User: The target is the Escherichia coli chaperone modulatory protein CbpM: MANVTVTFTITEFCLHTGISEEELNEIVGLGVVEPSEIQETTWVFDDHAAIVVQRAVRLRHELALDWPGIAVALTLMDDIAHLKQENRLLRQRLSRFVAHP

The starting antibody Fv, with heavy (HC) and light (LC) chains each numbered sequentially, is: VH: EVQLVQSGAEVKKPGESLKISCKGSGYSFSIFGVGWVRQMPGKGLEWMGMIDLFKSEIRYSPSFQGQVTISADKSITTAYLQWSSLKASDTAMYYCARMRPQNLIQWLDPWGQGTLVTVSS VL: DIVMTQTPLSSPVTLGQPASISCRSSQSLDGFLASRQVSWLQQRPGQPPRLLIYKLSRRASGVPDRFSGSGAGTDFTLKISRVEAEDVGVYYCMQFLQGLATFGGGTKVEIK

A model of the two together, with the target as the first chain:
């Protein structure tokens, strides 16, 4: 059975996420979202990209930042999540030694 | 699969012109950048410059400003590096590599397979 | 212009033993974004460079967990916890600031 990926054209994506095409061009250039790698010469977006952008729109509204500021914020949030996961795994390793002296 | 495929090896004489290519596939070519890197025989990597296809912006390393021309054709998802007049010192391996769409953090992935350019009398 | 200086130039290592490669920048890469411009490349004999580590410490897809990157300020390190035969090659650090990439001079890892 072939995999079916839901994809959006630029117009469909903008309607779905609530951003303008001008905003979409900006946030793609900032690396907030990337088009699907399936297409080489036209932009299509999958449902994962829609989730990312909807989160970014929500965050932008909450923080009252411009798109460059949101791009930095998302980068920082990703790094924090990564560091928390590493910290959790390291603490699990250390707890084995403390629990079984 | 994301790939950069470069044109084949070239053997040239000093003074000749040359244009080598780097074709991207498996990704949205026009939102990424392409960087060019020289590796002289037995030497390390040298940054030559880049083209940001989204912003239509070209930047050269100071060492290569005026020495080469970087360009691209988005319609065939191809970037180019060209010389108007080759020198023997241009003998090297030339790589292209994909740059990220954002200005904030950059890394080079993937790399092309390289184009060997030999310039000799 | 930032200069990246790698040491050692050559690192012969016994199979299964660790290797450590240092890279020093001529200017401090202070600040969150500046330090994350550091990446590491592997060039196996006769092959193009390959991304190993990006954003200072993140492994690229398909890179084994025996590779790790770290650093701050002017000092950055790539570690291989247990060197395998396939790890033979030249390793480069690089940084990208102000539209300009700068590579370290390379470190050759070889099996002794």
């Amino acid at each position: 059975m072939a995999n079916v990926t839901v994809t959006f054209t630029i117009t469909e994506f903008c309607l779905h996420t609530g951003i303008s095409e001008e905003e979409l061009n900006e946030i793609v250039g900032l690396g907030v979202v990337e088009p699907s790698e399936i297409q080489e010469t036209t932009w299509v977006f999958d449902d994962h990209a829609a989730i990312v952008v909807q989160r970014a729109v929500r965050l932008r509204h909450e923080l009252a930042l411009d798109w460059p500021g949101i791009a930095v914020a998302l980068t920082l949030m990703d790094d924090i999540a990564h560091l928390k996961q590493e910290n959790r795994l390291l603490r699990q390793r250390l707890s084995r030694f403390v629990a079984h002296p | 699969e994301v790939q950069l495929v470069q044109s084949g090896a070239e053997v040239k004489k000093p003074g000749e012109s040359l244009k080598i290519s780097c074709k991207g596939s498996g990704y949205s070519f026009s939102i990424f950048g392409v960087g060019w890197v020289r590796q002289m025989p037995g030497k390390g990597l040298e940054w030559m410059g880049m083209i940001d296809l989204f912003k239509s912006e070209i930047r050269y390393s100071p060492s290569f400003q005026g020495q080469v021309t970087i360009s691209a054709d988005k319609s065939i998802t191809t970037a180019y590096l060209q010389w108007s007049s080759l020198k023997a010192s241009d003998t090297a391996m030339y790589y292209c590599a994909r740059m990220r769409p954002q200005n904030l953090i950059q890394w080079l992935d993937p790399w092309g397979q390289g184009t060997l350019v030999t310039v000799s009398s | 212009d930032i200069v990246m200086t790698q040491t050692p130039l050559s690192s012969p290592v016994t199979l299964g033993q660790p290797a450590s490669i240092s890279c020093r920048s001529s200017q401090s890469l202070d600040g969150f974004l500046a330090s994350r411009q550091v990446s590491w490349l592997q060039q196996r004999p006769g092959q193009p460079p390959r991304l190993l580590i990006y954003k200072l410490s993140r492994r690229a897809s398909g890179v084994p967990d025996r590779f790790s990157g770290s650093g701050a300020g002017t000092d950055f390190t790539l570690k291989i916890s247990r060197v395998e035969a396939e790890d033979v090659g030249v390793y480069y650090c690089m940084q990208f600031l102000q539209g300009l990439a700068t590579f370290g001079g390379g470190t050759k890892v070889e099996i002794k």

All structures and binding effects here are computed, not measured.

If HC S28V were made, would predicted binding suffer?

Expert: HC S28 lies in CDR-H1, and its contacts are unknown because the starting design cannot be placed reliably. No, predicted binding actually improves greatly. Valine rests against target P35 and I38, and this nonpolar contact may help settle an uncertain pose. This candidate becomes the baseline.

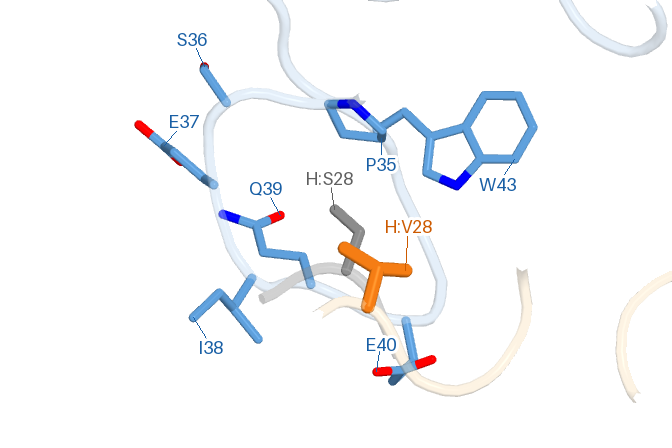
HC S28V near target P35 and I38, with the old side chain gray, the new one orange and target residues blue. These views use one predicted model apiece and draw its polar contacts as dashes; some don't hold up in repeat predictions, and the text doesn't count them.

User: HC I31 touches target V28, P35 and W43. Claim: HC I31K and the baseline are predicted to bind about equally. True or false?

Expert: False; the candidate is predicted to bind far worse and is dropped. It has no dependable pose, probably because a charged lysine is a poor match for that hydrophobic patch.

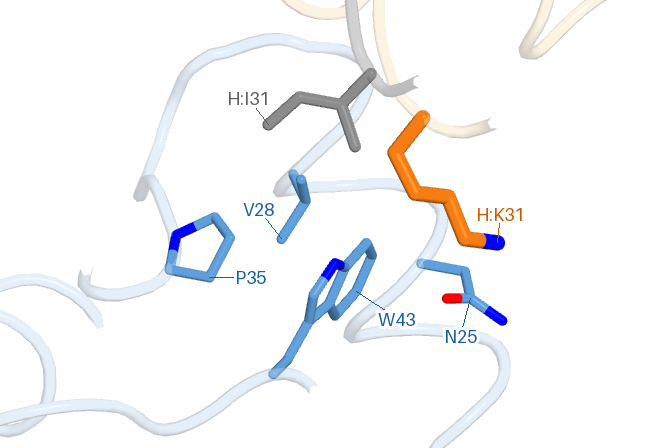
HC I31K beside target V28, P35 and W43.

User: Does HC I31V/P101I make the antibody stick better in the predictions?

Expert: HC I31 sits on that same patch, while HC P101 in CDR-H3 has no lasting target contact. Yes, predicted binding improves greatly, and both mutations join the baseline. Valine keeps target V28, P35 and W43, isoleucine reaches target L30 and G31, and HC N103 gains a backbone hydrogen bond to target L30. Replacing proline may let the loop seat better, but neither mutation can be credited alone.

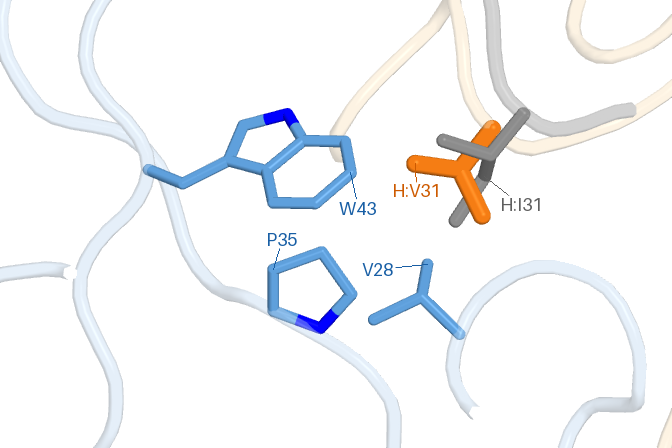
HC I31V with target V28, P35 and W43.

User: HC M99, in CDR-H3, makes no consistent contact with CbpM. Does HC M99L leave predicted binding unchanged?

Expert: Yes, it is predicted to be essentially unchanged, so methionine stays. Leucine also remains off the target, which probably explains the tolerance.

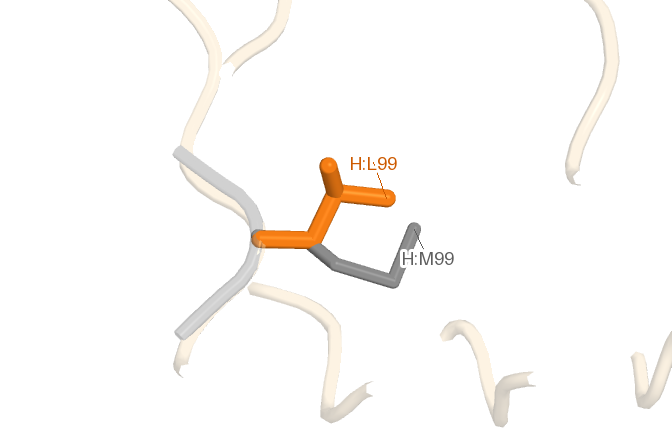
HC M99L, with no target residue close enough to show.

User: HC F32 in CDR-H1 leans on target E34. What would you expect HC F32Y to do to binding, if anything?

Expert: Probably nothing, and the baseline stands. Tyrosine keeps the packing and adds a hydrogen bond to target E34. Losses elsewhere, including HC V31 against target P35, may offset that bond.

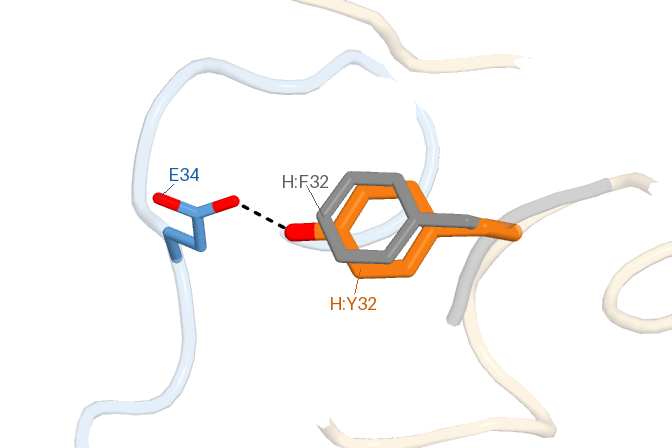
HC F32Y next to target E34.

User: LC F96 in CDR-L3 has no stable target contact. Is LC F96N predicted to bind less or more avidly than the baseline?

Expert: About equally avidly, by prediction, so it is not kept. Asparagine does not engage the target either, suggesting that this side chain contributes little to the interface.

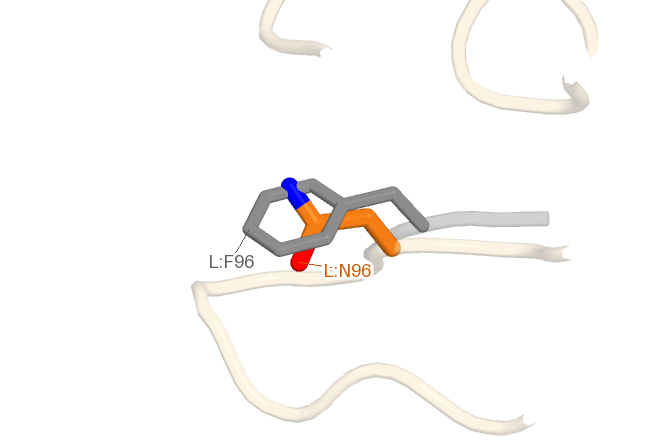
LC F96N, with no target residue in range.

User: LC R36 in CDR-L1 forms a salt bridge with target D79, and LC S57 in CDR-L2 grazes target H82. If LC R36Q/S57H were made, would predicted binding suffer?

Expert: Yes, predicted binding suffers, and the pair is dropped. Glutamine touches target T75 and hydrogen-bonds to target D79, while histidine packs against and hydrogen-bonds to target H82. These contacts may not repay the lost charge pairing, though the mutations' effects cannot be separated.

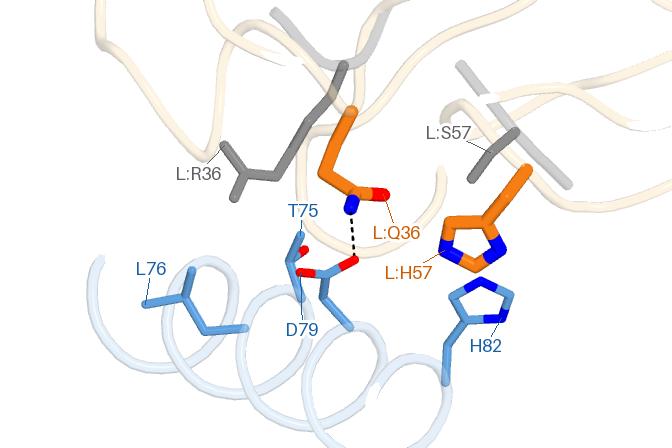
LC R36Q/S57H along target T75, D79 and H82.

User: HC N103 in CDR-H3 makes backbone hydrogen bonds with target L30, G31 and T75, and touches target A71 and L74. True or false: HC N103Y and the baseline are predicted to bind about equally.

Expert: Probably false; predicted binding looks worse, with some doubt, so asparagine stays. The backbone bonds persist, but tyrosine lies against target V32, L74 and T75, leaving target A71. A ring may be too bulky to sit comfortably here.

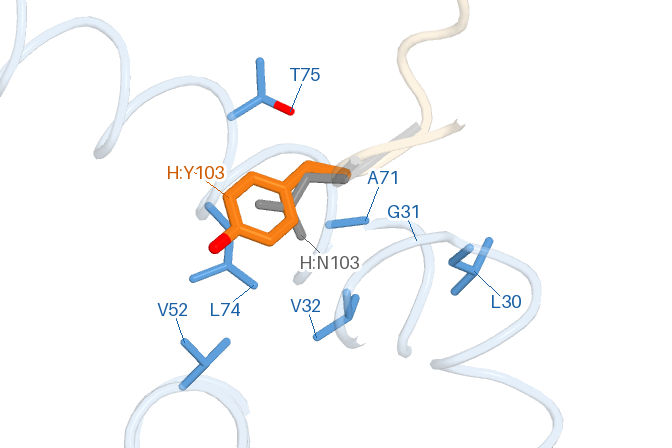
HC N103Y among target L30, G31, V32, A71, L74 and T75.

User: LC S35 in CDR-L1 has no regular contact with CbpM. Does LC S35A improve modelled binding?

Expert: No, it makes modelled binding worse and is set aside. Alanine also stays clear of the target, so direct contacts do not explain the result. An effect on loop shape is possible, since nearby LC F32 loses touch with target T75.

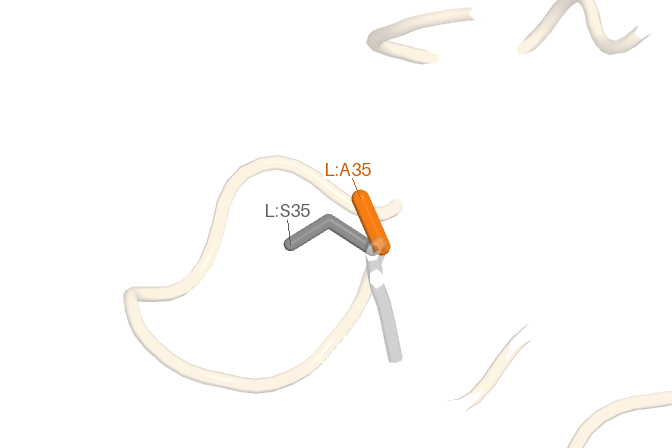
LC S35A, with no target residue near enough to draw.

User: Does HC F32H, replacing the ring that rests on target E34, leave predicted binding unchanged?

Expert: No, predicted binding goes up slightly, and this candidate becomes the baseline. Histidine trades the packing for a hydrogen bond to target E34. Tyrosine bonds there too without benefit, so the smaller, more polar ring may simply suit this acidic neighbor better.

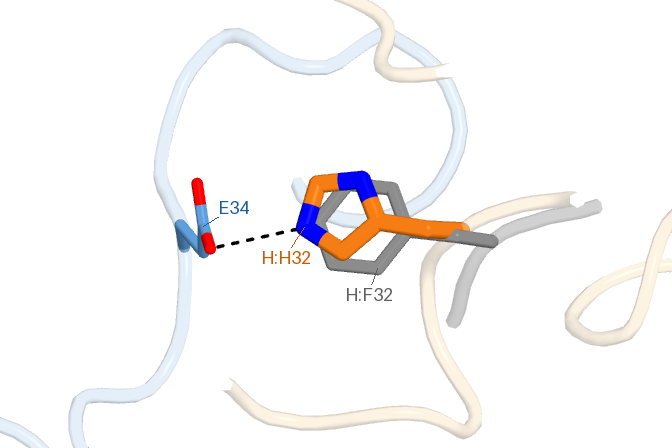
HC F32H next to target E34.

User: HC I101 lies against target L30. What do you expect HC I101S to do to binding strength?

Expert: Probably weaken it, so isoleucine stays. Serine only brushes target L30, G31 and E34, and LC K55 loses its salt bridge to target D78. Serine seems to give up the packing without supplying a firm contact in return.

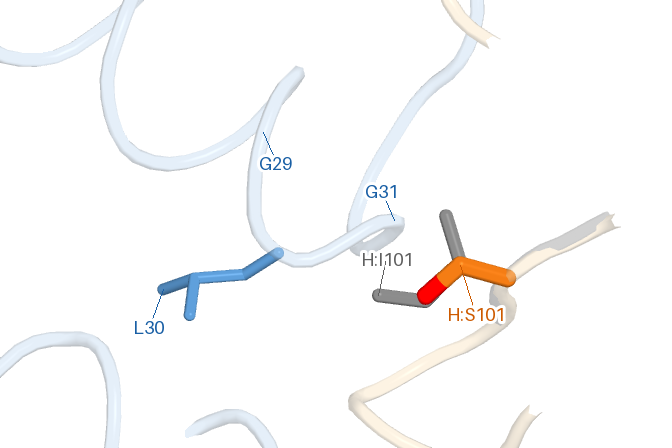
HC I101S near target G29, L30 and G31.

User: HC V28 now touches target P35, E37 and I38. Is HC V28S predicted to bind less or more avidly than the baseline?

Expert: About equally avidly in the prediction, and valine is retained. Serine contacts target E34, and the HC G26 backbone gains a hydrogen bond to target E37, although HC R100 loses its salt bridge to target E34. Valine's early advantage apparently depends on context, perhaps because the mutations adopted since then hold the pose without it.

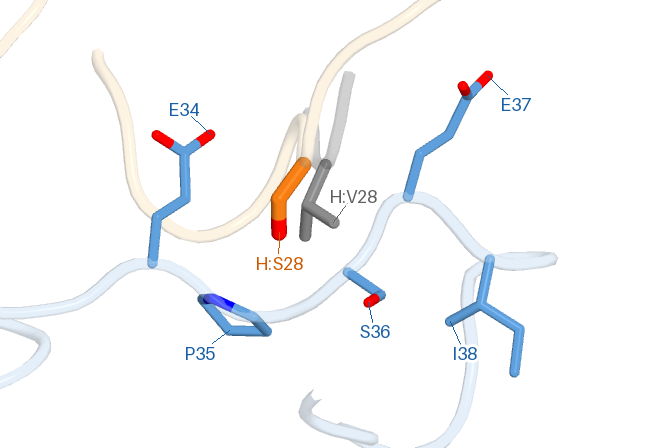
HC V28S beside target E34, P35, E37 and I38.

User: LC F32 in CDR-L1 covers target V72, T75 and L76, while LC R36 pairs with target D79. Would predicted binding suffer with LC F32L/R36N?

Expert: Yes, it is predicted to suffer, and the baseline stands. Leucine reaches only target V72, and asparagine offers target D79 a hydrogen bond in place of the salt bridge. Reduced coverage, lost charge or both could be responsible.

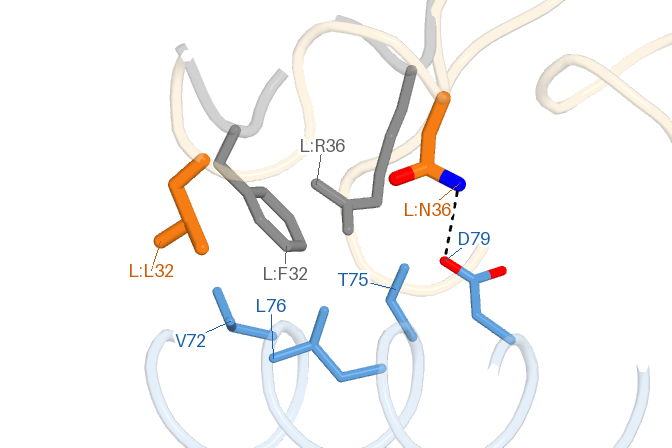
LC F32L/R36N with target V72, T75, L76 and D79.

User: HC Q106 in CDR-H3 has no persistent target contact. Claim: HC Q106Y roughly matches the baseline in predicted binding. True or false?

Expert: False; it is predicted to bind worse and is discarded. Tyrosine finds no lasting contact either, but LC F32 comes away from target T75 and L76. The larger side chain may disturb how the loops fit together.

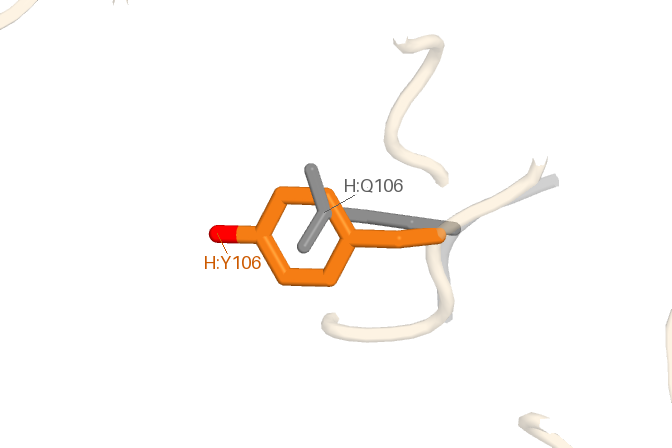
HC Q106Y, with no target residue close enough to appear.

User: Does LC F32L alone, replacing the ring on target V72, T75 and L76, give tighter predicted binding?

Expert: No, predicted binding worsens, so phenylalanine stays. Leucine again holds only target V72, and new contacts from LC L33 to target V72 and T75 do not compensate. This mutation is costly even with LC R36 intact, probably because the broad ring spans the helix surface better.

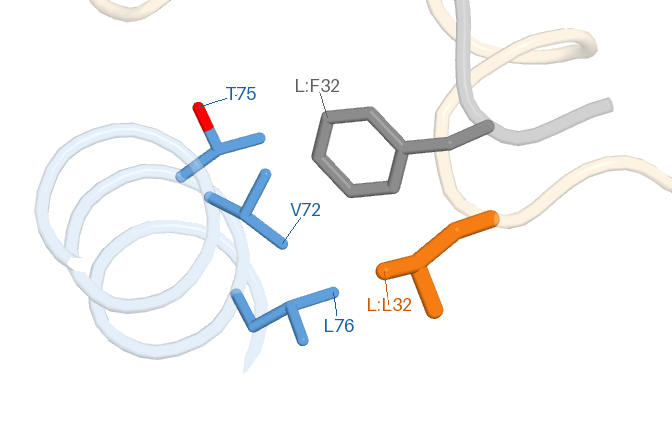
LC F32L facing target V72, T75 and L76.

User: Does HC I101N, at the position touching target L30, leave computed binding unchanged?

Expert: Yes, computed binding is about the same, and the baseline keeps isoleucine. Asparagine hydrogen-bonds to the backbone of target G29. That bond may substitute for the packing, which would explain why asparagine is tolerated where serine is not.

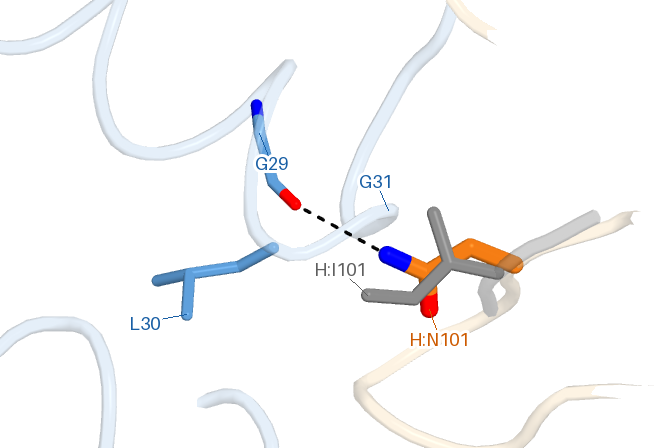
HC I101N near target G29, L30 and G31.

User: HC N103 sits against target A71 and L74, with backbone bonds to target L30, G31 and T75. What would you expect HC N103F to do to binding?

Expert: I would expect weaker binding, so it is not adopted. Phenylalanine touches target V32, L74, T75 and D78, but the backbone bond to target L30 disappears, as does HC L104's packing there. Both aromatic replacements leave target A71, suggesting that bulk here shifts the loop from its preferred seat.

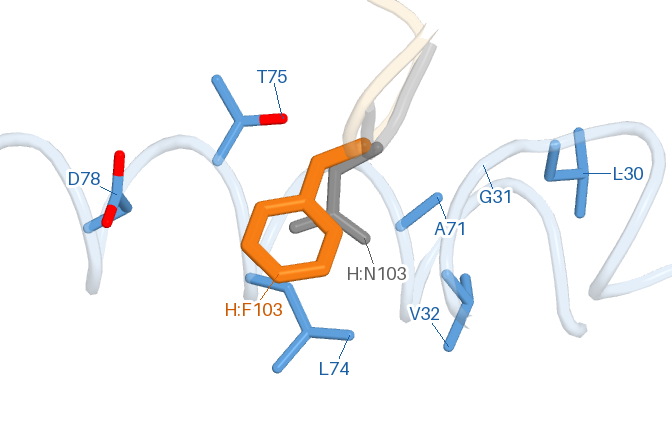
HC N103F among target L30, V32, A71, L74, T75 and D78.

User: Which design comes out best overall?

Expert: The one carrying HC S28V/I31V/F32H/P101I, with LC unchanged, which is predicted to bind far better than the start: VH: EVQLVQSGAEVKKPGESLKISCKGSGYVFSVHGVGWVRQMPGKGLEWMGMIDLFKSEIRYSPSFQGQVTISADKSITTAYLQWSSLKASDTAMYYCARMRIQNLIQWLDPWGQGTLVTVSS VL: DIVMTQTPLSSPVTLGQPASISCRSSQSLDGFLASRQVSWLQQRPGQPPRLLIYKLSRRASGVPDRFSGSGAGTDFTLKISRVEAEDVGVYYCMQFLQGLATFGGGTKVEIK

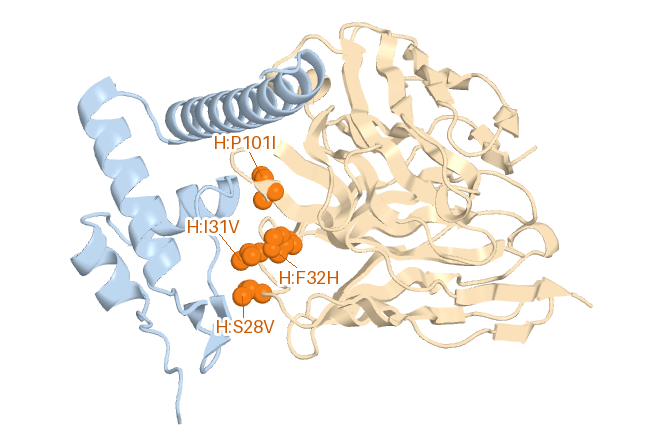
The whole final complex, with the target pale blue, the binder pale orange and side chains that differ from the start as orange spheres.

User: What does CbpM want from a binder?

Expert: The predictions favor nonpolar side chains on the patch around target V28, P35 and W43, supplied by HC V31 and HC F54. HC V28 helps early but is dispensable later. Target E34 takes a salt bridge from HC R100 and a hydrogen bond from HC H32, which is slightly preferred over phenylalanine.

In CDR-H3, they favor a compact HC N103, which joins HC L104 in bonding backbone to backbone with the target around L30 and G31. HC position 101 does best with a definite contact, whether isoleucine's packing or asparagine's hydrogen bond.

Along the target helix, they favor aromatic LC F32 over target V72, T75 and L76. The best design also sets positive LC R36, LC K55 and LC R58 against target D78 and D79, though no candidate isolates those charges.

The predictions disfavor lysine at HC 31, serine at HC 101, aromatic rings at HC 103 and leucine at LC 32. They also caution against treating noncontacting loop positions as free to change, since LC S35A and HC Q106Y both weaken predicted binding.